# Editing a minibinder against DsbA

The target is the periplasmic thiol:disulfide interchange protein DsbA from Rhodobacterales: MDRRYFLVAGAAAIAAGGAYFWPANSTTSLPGLGAANAQEAGEVDTSIVAEMSLGDPNAPVTVVEYASYTCPHCRSFHENTFKDIKAAYIDTGKVHFIYREVYFDRFGLWAAMVARCGGPERYFALADMIYAQQSDWARGDTPTVIVDKLKKIGLTAGLTPDELDACMQNEDMARAMVAVFQENSERDSIRSTPSFLINGDLVAGDKSFEEFSALLDEKLG

The starting design is a 64-residue minibinder: MKKPYIKKSPDLFIKAIDYLEEFIDTGNSKKLAELVKSISDEEFEEFFKFAKDFLEIKEELRNQ

Predicted complex (target, then binder):
């Protein structure tokens, strides 16, 4: 109860100051993923959330990456390390790679919804574009600009405006995605991004190609 | 980056990220205040921890 009072009092003080610095309330249409409050008790159909993976499922090493599309260190790993790991270990059948989303904010959730919009076959191509353009779309001045830039990435990948609108408004999918994220990250004790499970062993933090390949080579024996 | 935490409540998580971001962007605290008053004491404790972590992450991202 004391903390509820603190949050309410703090919100009122910030709102008073913020009203002087912000224009009138925006009427821009944003994805309203949580607006329809349900009386549901957390019974969410998670079977609609596809697992996103690359490489041979029978590879001797399995790597799970936990990453957020709004995390700069996750972009760094993707751009500086992952592409070389893919060529050397995933495409050669040594590593089965699973990507698991972590959501810090609504923008990372929106990015993931775009990435999933074309299905598993398009996921990693969209993930590449989302990370490559992170500093552009994630720094948009307003939530509307961020949504427009994420949709533009989807259009570039061959999705239609109608497909993107449907994906971005899919409340059941968003709820399922968050449920999967919460289940997986709790089970695997994920506290930060990027984090990796290499044959179940937790490794936290962005890694160079040399550092990551050494970890993989140890498991490959 | 530290992961914000809400235990197995996807609806509370989605509301939290939406209403906190709306409050930061617009100064409108109405939905946030309604959420805080409508949830159980246990949910409020998790929300409070989440809100602290969320604000720290927003500050880190702004400084990057």
């Amino acid at each position: 109860m004391d903390r509820r009072y603190f949050l309410v009092a703090g919100a009122a003080a910030i709102a008073a100051g913020g009203a002087y610095f912000w224009p009138a309330n925006s009427t821009t249409s944003l994805p309203g993923l949580g607006a329809a409050n349900a009386q549901e008790a957390g019974e969410v159909d998670t079977s609609i959330v596809a697992e996103m993976s690359l490489g041979d499922p029978n590879a001797p090493v399995t790597v799970v990456e936990y990453a957020s599309y709004t995390c700069p260190h996750c972009r760094s790993f993707h751009e500086n390390t992952f592409k070389d790991i893919k060529a050397a270990y995933i495409d050669t059948g040594k590593v089965h790679f699973i990507y698991r989303e972590v959501y810090f904010d609504r923008f990372g959730l929106w990015a993931a919804m775009v990435a999933r919009c074309g299905g598993p076959e398009r996921y990693f191509a969209l993930a590449d574009m989302i990370y490559a353009q992170q500093s552009d779309w994630a720094r948009g001045d307003t939530p509307t600009v961020i949504v427009d830039k994420l949709k533009k990435i989807g259009l570039t990948a061959g999705l239609t405006p109608d497909e993107l609108d449907a994906c971005m408004q899919n409340e059941d999918m968003a709820r399922a995605m968050v449920a999967v994220f919460q289940e997986n990250s709790e089970r695997d004790s994920i506290r930060s991004t990027p984090s990796f499970l290499i044959n179940g062993d937790l490794v936290a933090g962005d890694k160079s190609f040399e550092e990551f390949s050494a970890l993989l080579d140890e498991k490959l024996g | 980056m530290k992961k914000p935490y809400i235990k197995k409540s996807p609806d509370l998580f989605i509301k939290a990220i939406d209403y906190l971001e709306e409050f930061i962007d617009t100064g409108n605290s109405k939905k946030l205040a309604e959420l805080v008053k409508s949830i159980s004491d246990e949910e409020f404790e998790e929300f409070f921890k989440f809100a602290k972590d969320f604000l720290e992450i927003k500050e880190e991202l702004r400084n990057q």

The site combines a nonpolar patch around target Y103, F104, V178 and F181 with polar neighbours such as D105, R106, R175 and Q182. The binder meets it mainly through its opening loop and first helix, while its later helices also reach target R3, R4, L7 and V8. None of these binders has been made or tested, so every structure and outcome is a prediction.

## Round 1

Q: In the binder's opening loop, I6 hydrogen-bonds through its backbone to target Q182. What follows from I to Q at position 6?

A: Predicted affinity decreases, and the starting design remains the current lead. The variant cannot be placed reliably on the target. Glutamine has the same backbone groups, so the loss probably reflects its more polar, flexible side chain.

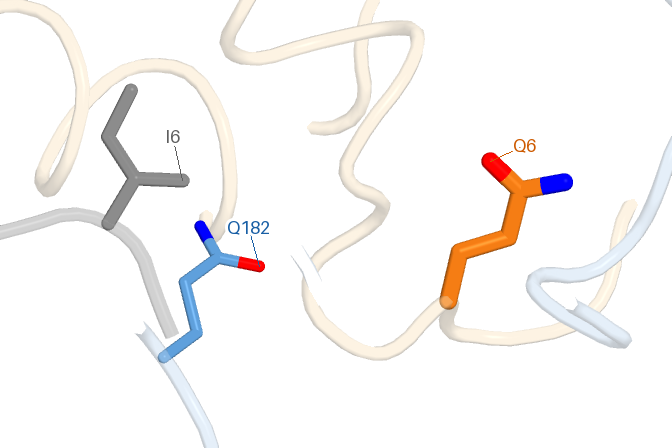
I to Q at position 6 near target Q182, overlaid on the earlier pose, with the old side chain gray, the new one orange and target residues blue. These views use one predicted model apiece and draw its polar contacts as dashes; only those that persist from model to model count as bonds in the text.

## Round 2

Q: Next along the loop, binder K7 grazes target E186. How does K to R at position 7 fare?

A: The edit is predicted to be harmful and is dropped. Arginine finds no lasting contact, which suggests that a positive charge here gains little from the nearby glutamate.

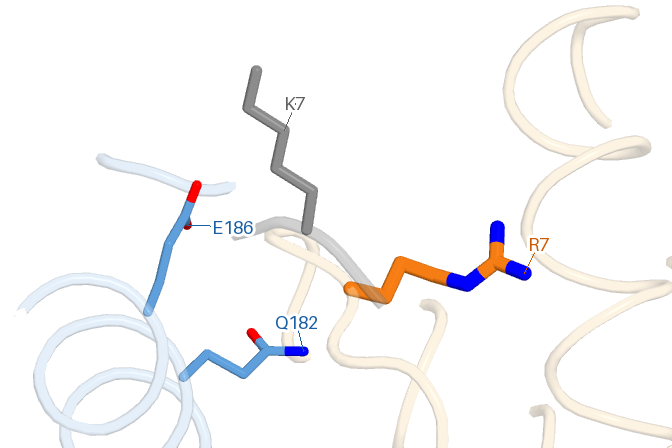
K to R at position 7, with target Q182 and E186.

## Round 3

Q: Binder I24, in the first helix, has no consistent partner on the target. What does I to V at position 24 do?

A: The variant is expected to be a weaker binder and is set aside. Its placement is uncertain, and the contacts do not explain why. Valine's smaller size and lower helix propensity may affect the binder's own fold.

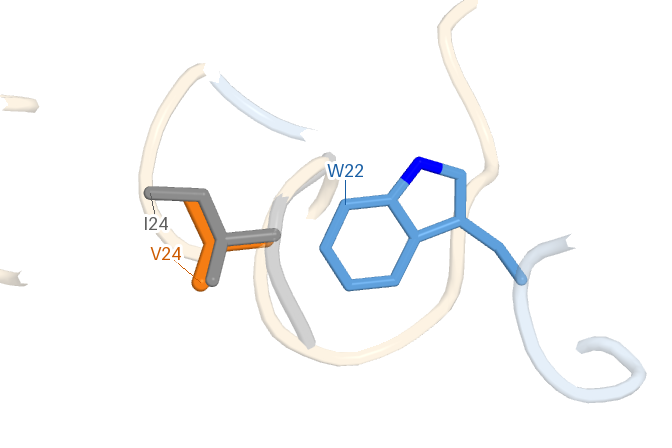
I to V at position 24, with target W22.

## Round 4

Q: In the third helix, binder F44 rests against target R4 and L7. What comes of F to N at position 44?

A: It is inferior by the score, so F44 stays. No dependable binding arrangement emerges. Small, polar asparagine probably cannot replace a ring lying against leucine and the hydrocarbon stem of arginine.

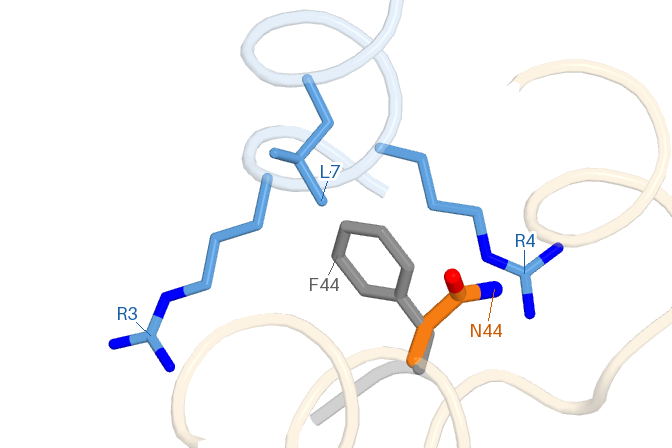
F to N at position 44, overlaid on the earlier pose, with target R3, R4 and L7.

## Round 5

Q: Binder P4, in the opening loop, lies against target F104. What is the effect of P to L at position 4?

A: It is expected to reduce affinity and is not kept. The bound position becomes uncertain. Both residues are nonpolar, so proline's contribution may be the restraint its ring places on the loop.

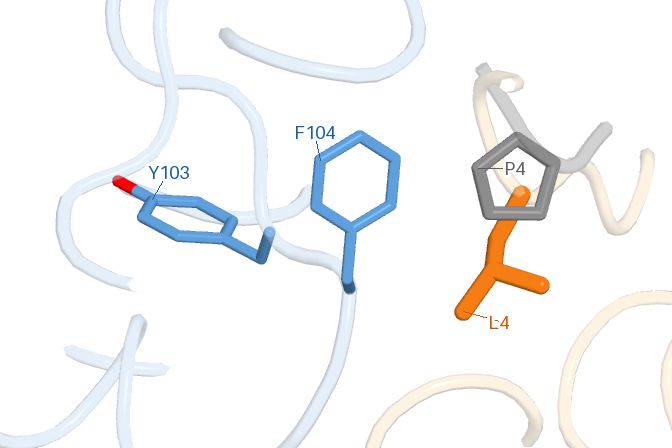
P to L at position 4, with target Y103 and F104.

## Round 6

Q: Return to binder F44 and its partners, target R4 and L7. What about F to Y at position 44?

A: The edit is predicted to be harmless but brings no gain, and the current lead stands. Tyrosine holds no persistent target contact. Since it fares better than asparagine anyway, an aromatic ring may matter partly for the binder's own structure.

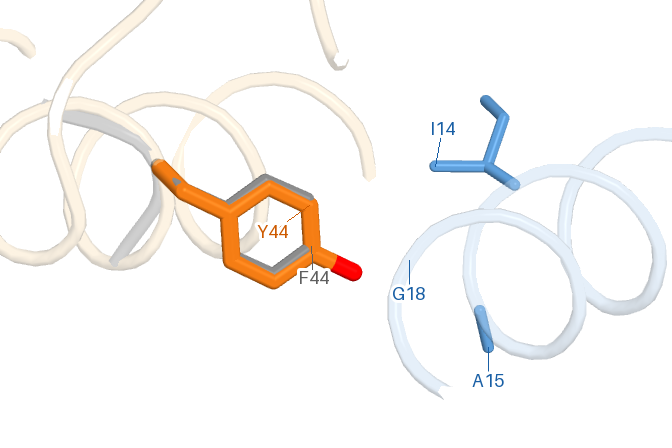
F to Y at position 44, with the old binder overlaid on the new pose near target I14, A15 and G18.

## Round 7

Q: Binder P10, early in the first helix, nestles against target R175, V178 and A179. How does P to D at position 10 turn out?

A: Predicted affinity decreases sharply, and proline stays. The variant has no reliable placement. Although target R175 offers an opposite charge, pressing a carboxylate against valine and alanine probably costs more than such a pairing could repay.

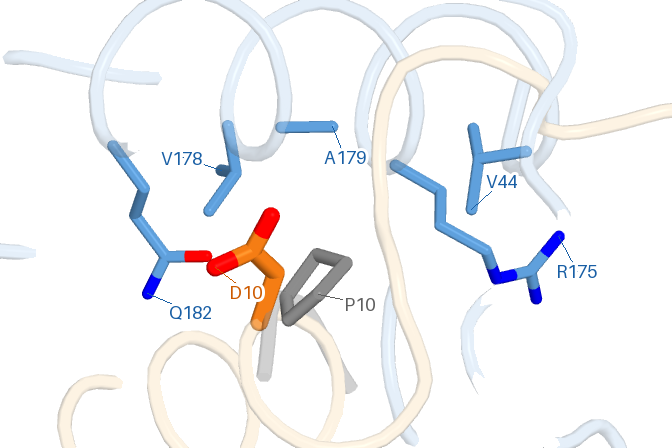
P to D at position 10, overlaid on the earlier pose, with target V44, R175, V178, A179 and Q182.

## Round 8

Q: Binder T26, in the first helix, has no regular target contact, while I57, in the third, meets target F104. What happens with T to I at position 26 plus I to M at position 57?

A: The pair is predicted to be harmful and is discarded. Binder I26 finds no partner, M57 still meets target F104, and binder D11 now leans on target R175. These contacts do not explain the decline, and neither edit can be blamed alone.

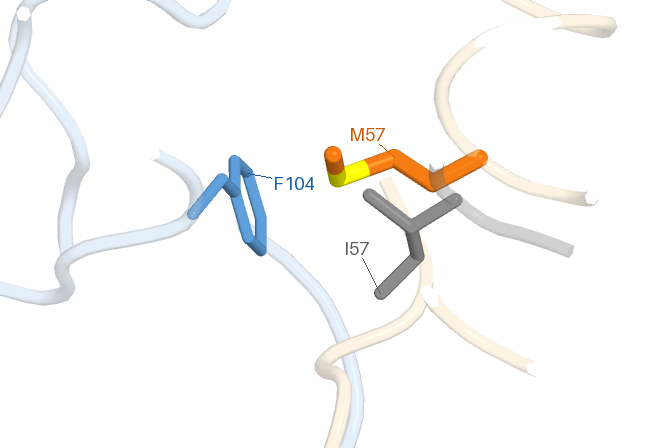
I to M at position 57, with target F104.

## Round 9

Q: Binder K7 still only brushes target E186 from the opening loop. What does K to L at position 7 bring?

A: Predicted affinity increases, and this variant becomes the current lead. The backbone of binder L7 hydrogen-bonds to target Q182, while binder I6 trades its own bond to that residue for packing. Binder K3 also gains a hydrogen bond to the backbone of target I190. Leucine may let the loop settle better than lysine or arginine does.

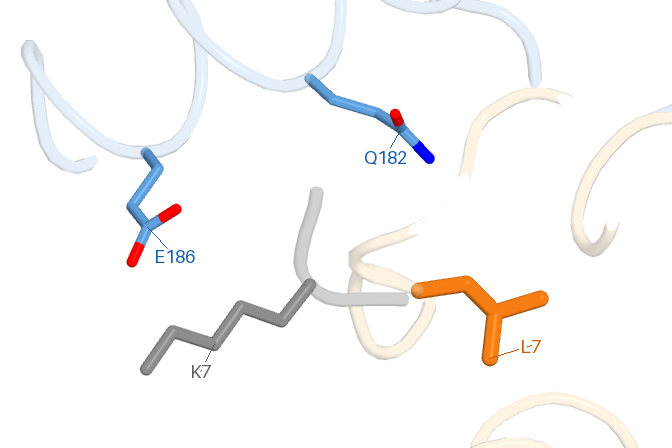
K to L at position 7, with target Q182 and E186.

## Round 10

Q: Binder L7 bonds through its backbone to target Q182, and binder I14, in the first helix, sits among target L33, A174, R175 and V178. What follows from L to V at position 7 with I to R at position 14?

A: The variant is expected to be a much weaker binder, and neither edit is kept. It cannot be positioned with confidence. Arginine may be a poor fit for a largely nonpolar spot beside target R175, though valine could also disturb the loop.

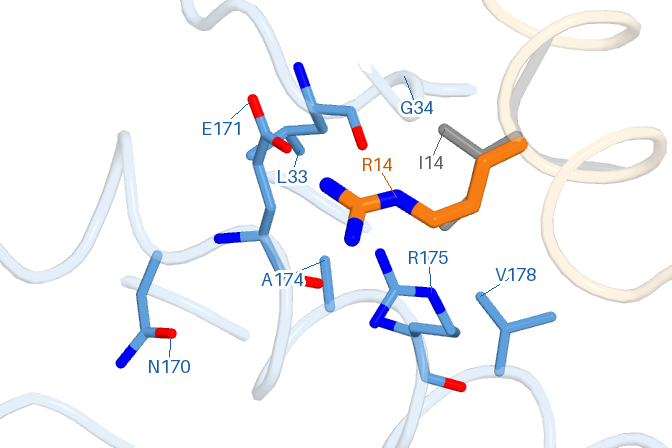
I to R at position 14, overlaid on the earlier pose, with target L33, G34, N170, E171, A174, R175 and V178.

## Round 11

Q: Binder E21, in the first helix, touches target R106 and F107 and lies near the like charge of D105; binder I57 meets target F104. How do E to Q at position 21 and I to L at position 57 fare together?

A: They are predicted to be helpful, and both enter the current lead. Each new residue keeps its predecessor's packing partners, although binder M1 loses contact with target P72. Relief of repulsion from target D105 is a plausible reason, but leucine may also contribute.

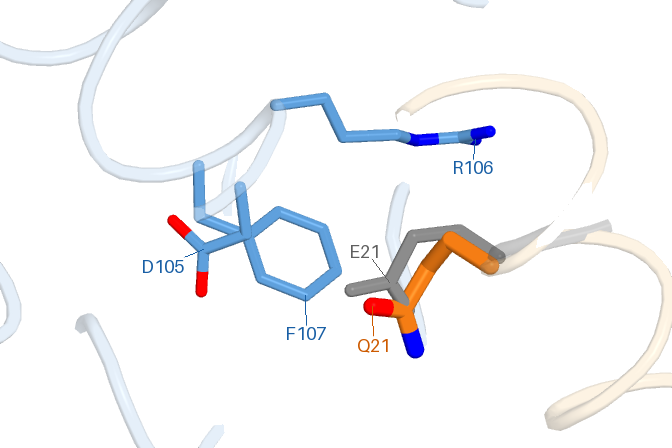
E to Q at position 21, with target D105, R106 and F107.

## Round 12

Q: On the first helix, binder F13 fits against target Y103, V178 and F181, and binder I17 against target D105 and R106. What comes of F to I at position 13 plus I to A at position 17?

A: The result is far inferior by the score and is dropped. No trustworthy complex emerges. Both edits shrink side chains at the interface and probably leave gaps, but their effects cannot be separated.

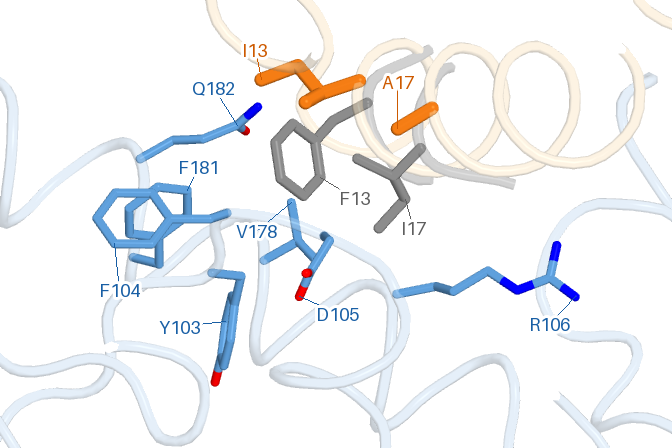
F to I at position 13 and I to A at position 17, overlaid on the earlier pose, with target residues including Y103, D105, R106, V178 and F181.

## Round 13

Q: Take binder I17 alone, beside target D105 and R106. What does I to Y at position 17 do?

A: It is expected to reduce affinity greatly, so isoleucine stays. The variant's placement is unresolved. Tyrosine's long, rigid ring may not fit a space that suits a compact, branched side chain.

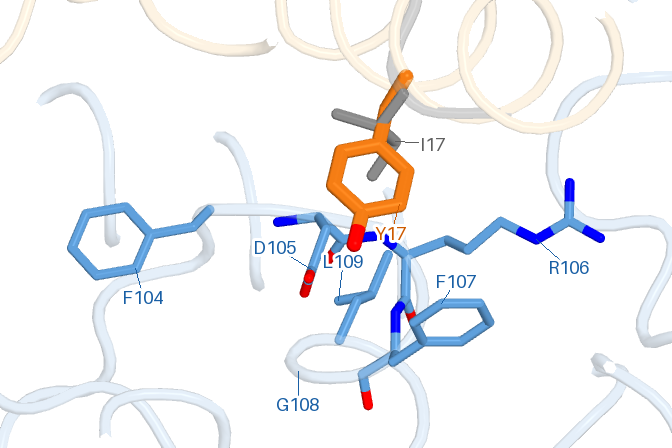
I to Y at position 17, overlaid on the earlier pose, with target F104 through L109.

## Round 14

Q: In the opening loop, binder K3 touches target V102, F104, F181, I190 and R191. It hydrogen-bonds to the backbone of I190 and pairs backbone to backbone with R191. What is the effect of K to I at position 3?

A: It is expected to enhance affinity greatly and joins the current lead. Binder I3 keeps the backbone pairing, gives up the bond to target I190, and lies against target V102 and I190 through T193. Elsewhere, binder I24 gains a backbone hydrogen bond to target W22, binder Q64 meets target P72, and binder P4 eases away from target F104. Isoleucine favors extended backbones, so it may support the pairing while avoiding the cost of partly burying a charge.

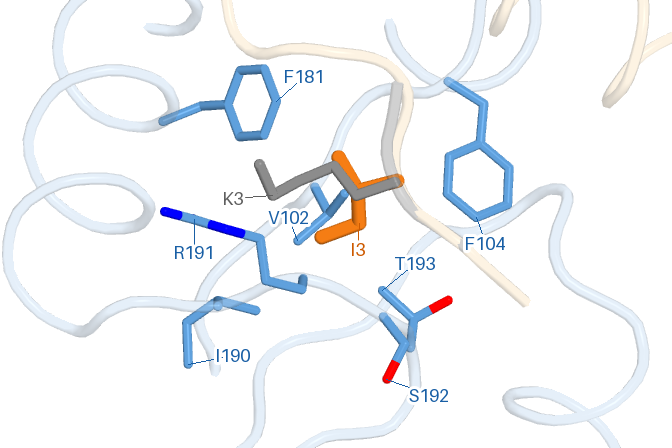
K to I at position 3, with target V102, F104, F181 and I190 through T193.

## Round 15

Q: Binder P4 now just skims target F104, and binder Y19, in the first helix, grazes target A35. What about P to G at position 4 with Y to F at position 19?

A: Predicted affinity decreases, and the current lead is unchanged. Neither new residue holds a target contact. Binder I3 gains packing with target F104, as does binder D11 with target R175, but binder I24 loses target W22, and binder L61 and Q64 leave target P72. Glycine may loosen the loop, consistent with round 5, though the lost tyrosine hydroxyl could matter too.

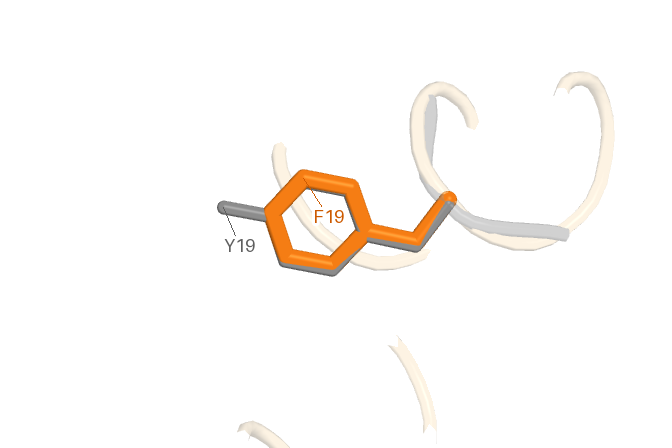
Y to F at position 19, with the old binder overlaid on the new pose and no target residue near enough to draw.

## Round 16

Q: Binder I14 currently rests against target L33, R175 and V178. How does I to L at position 14 turn out?

A: Predicted affinity is about the same, and isoleucine is retained. Leucine keeps target R175 and V178 but loses L33. Binder D18 gains a hydrogen bond to the backbone of target G34, while binder I24 loses its bond to target W22. The small changes may balance out.

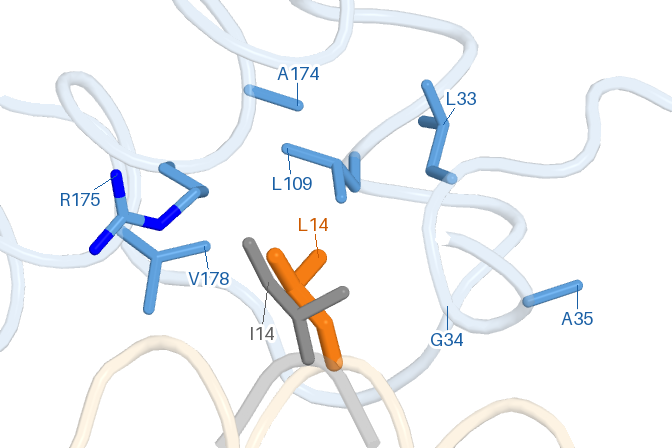
I to L at position 14, with target residues including L33, G34, R175 and V178.

## Round 17

Q: Binder D18, in the first helix, forms a salt bridge with target R106. What follows from D to M at position 18?

A: The edit is predicted to be harmless, with no clear benefit, and is not carried forward. Methionine lies against target G32, L33, A35 and R106, and binder I14 and Y19 also settle against target A35. Broader packing may compensate for the lost salt bridge.

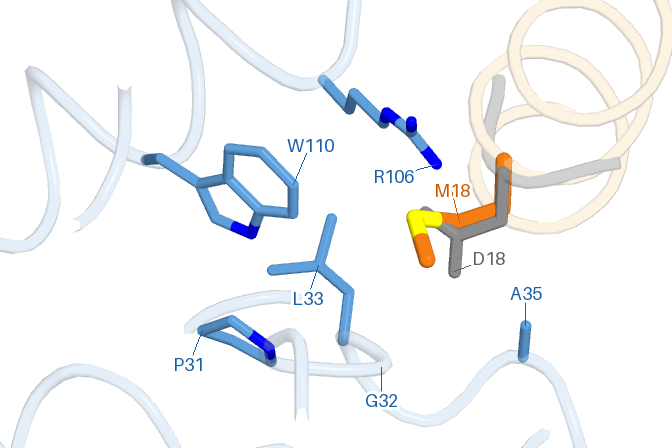
D to M at position 18, with target P31, G32, L33, A35, R106 and W110.

## What this target wants

The best design overall is the current lead from round 14: MKIPYILKSPDLFIKAIDYLQEFIDTGNSKKLAELVKSISDEEFEEFFKFAKDFLELKEELRNQ

It carries K to I at position 3, K to L at position 7, E to Q at position 21 and I to L at position 57. Its modelled interface is confident, and it is expected to be a much stronger binder than the start.

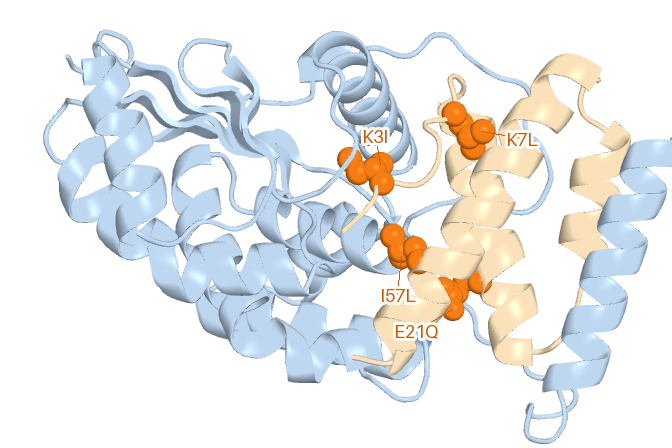
The final complex, with the target pale blue, the binder pale orange and side chains that differ from the start as orange spheres.

In the binder's opening loop, the predictions favor nonpolar side chains on a backbone that hydrogen-bonds to target Q182, R191 and T193. That means isoleucine at position 3, proline at 4, isoleucine over glutamine at 6, and leucine over a positive charge at 7.

On the first helix, they favor keeping binder P10, F13, I14 and I17 against the surface around target V178, F181 and R106. Position 14 accepts leucine, and position 18 accepts either a salt bridge or nonpolar packing. Farther along, they favor an aromatic ring at 44 and, judged only as a pair, neutral glutamine at 21 near target D105 with leucine at 57 against target F104.

The predictions weigh most clearly against aspartate at binder position 10 and tyrosine at 17. Arginine at 14 and smaller side chains at 13 and 17 also look best avoided, though that evidence comes from paired edits.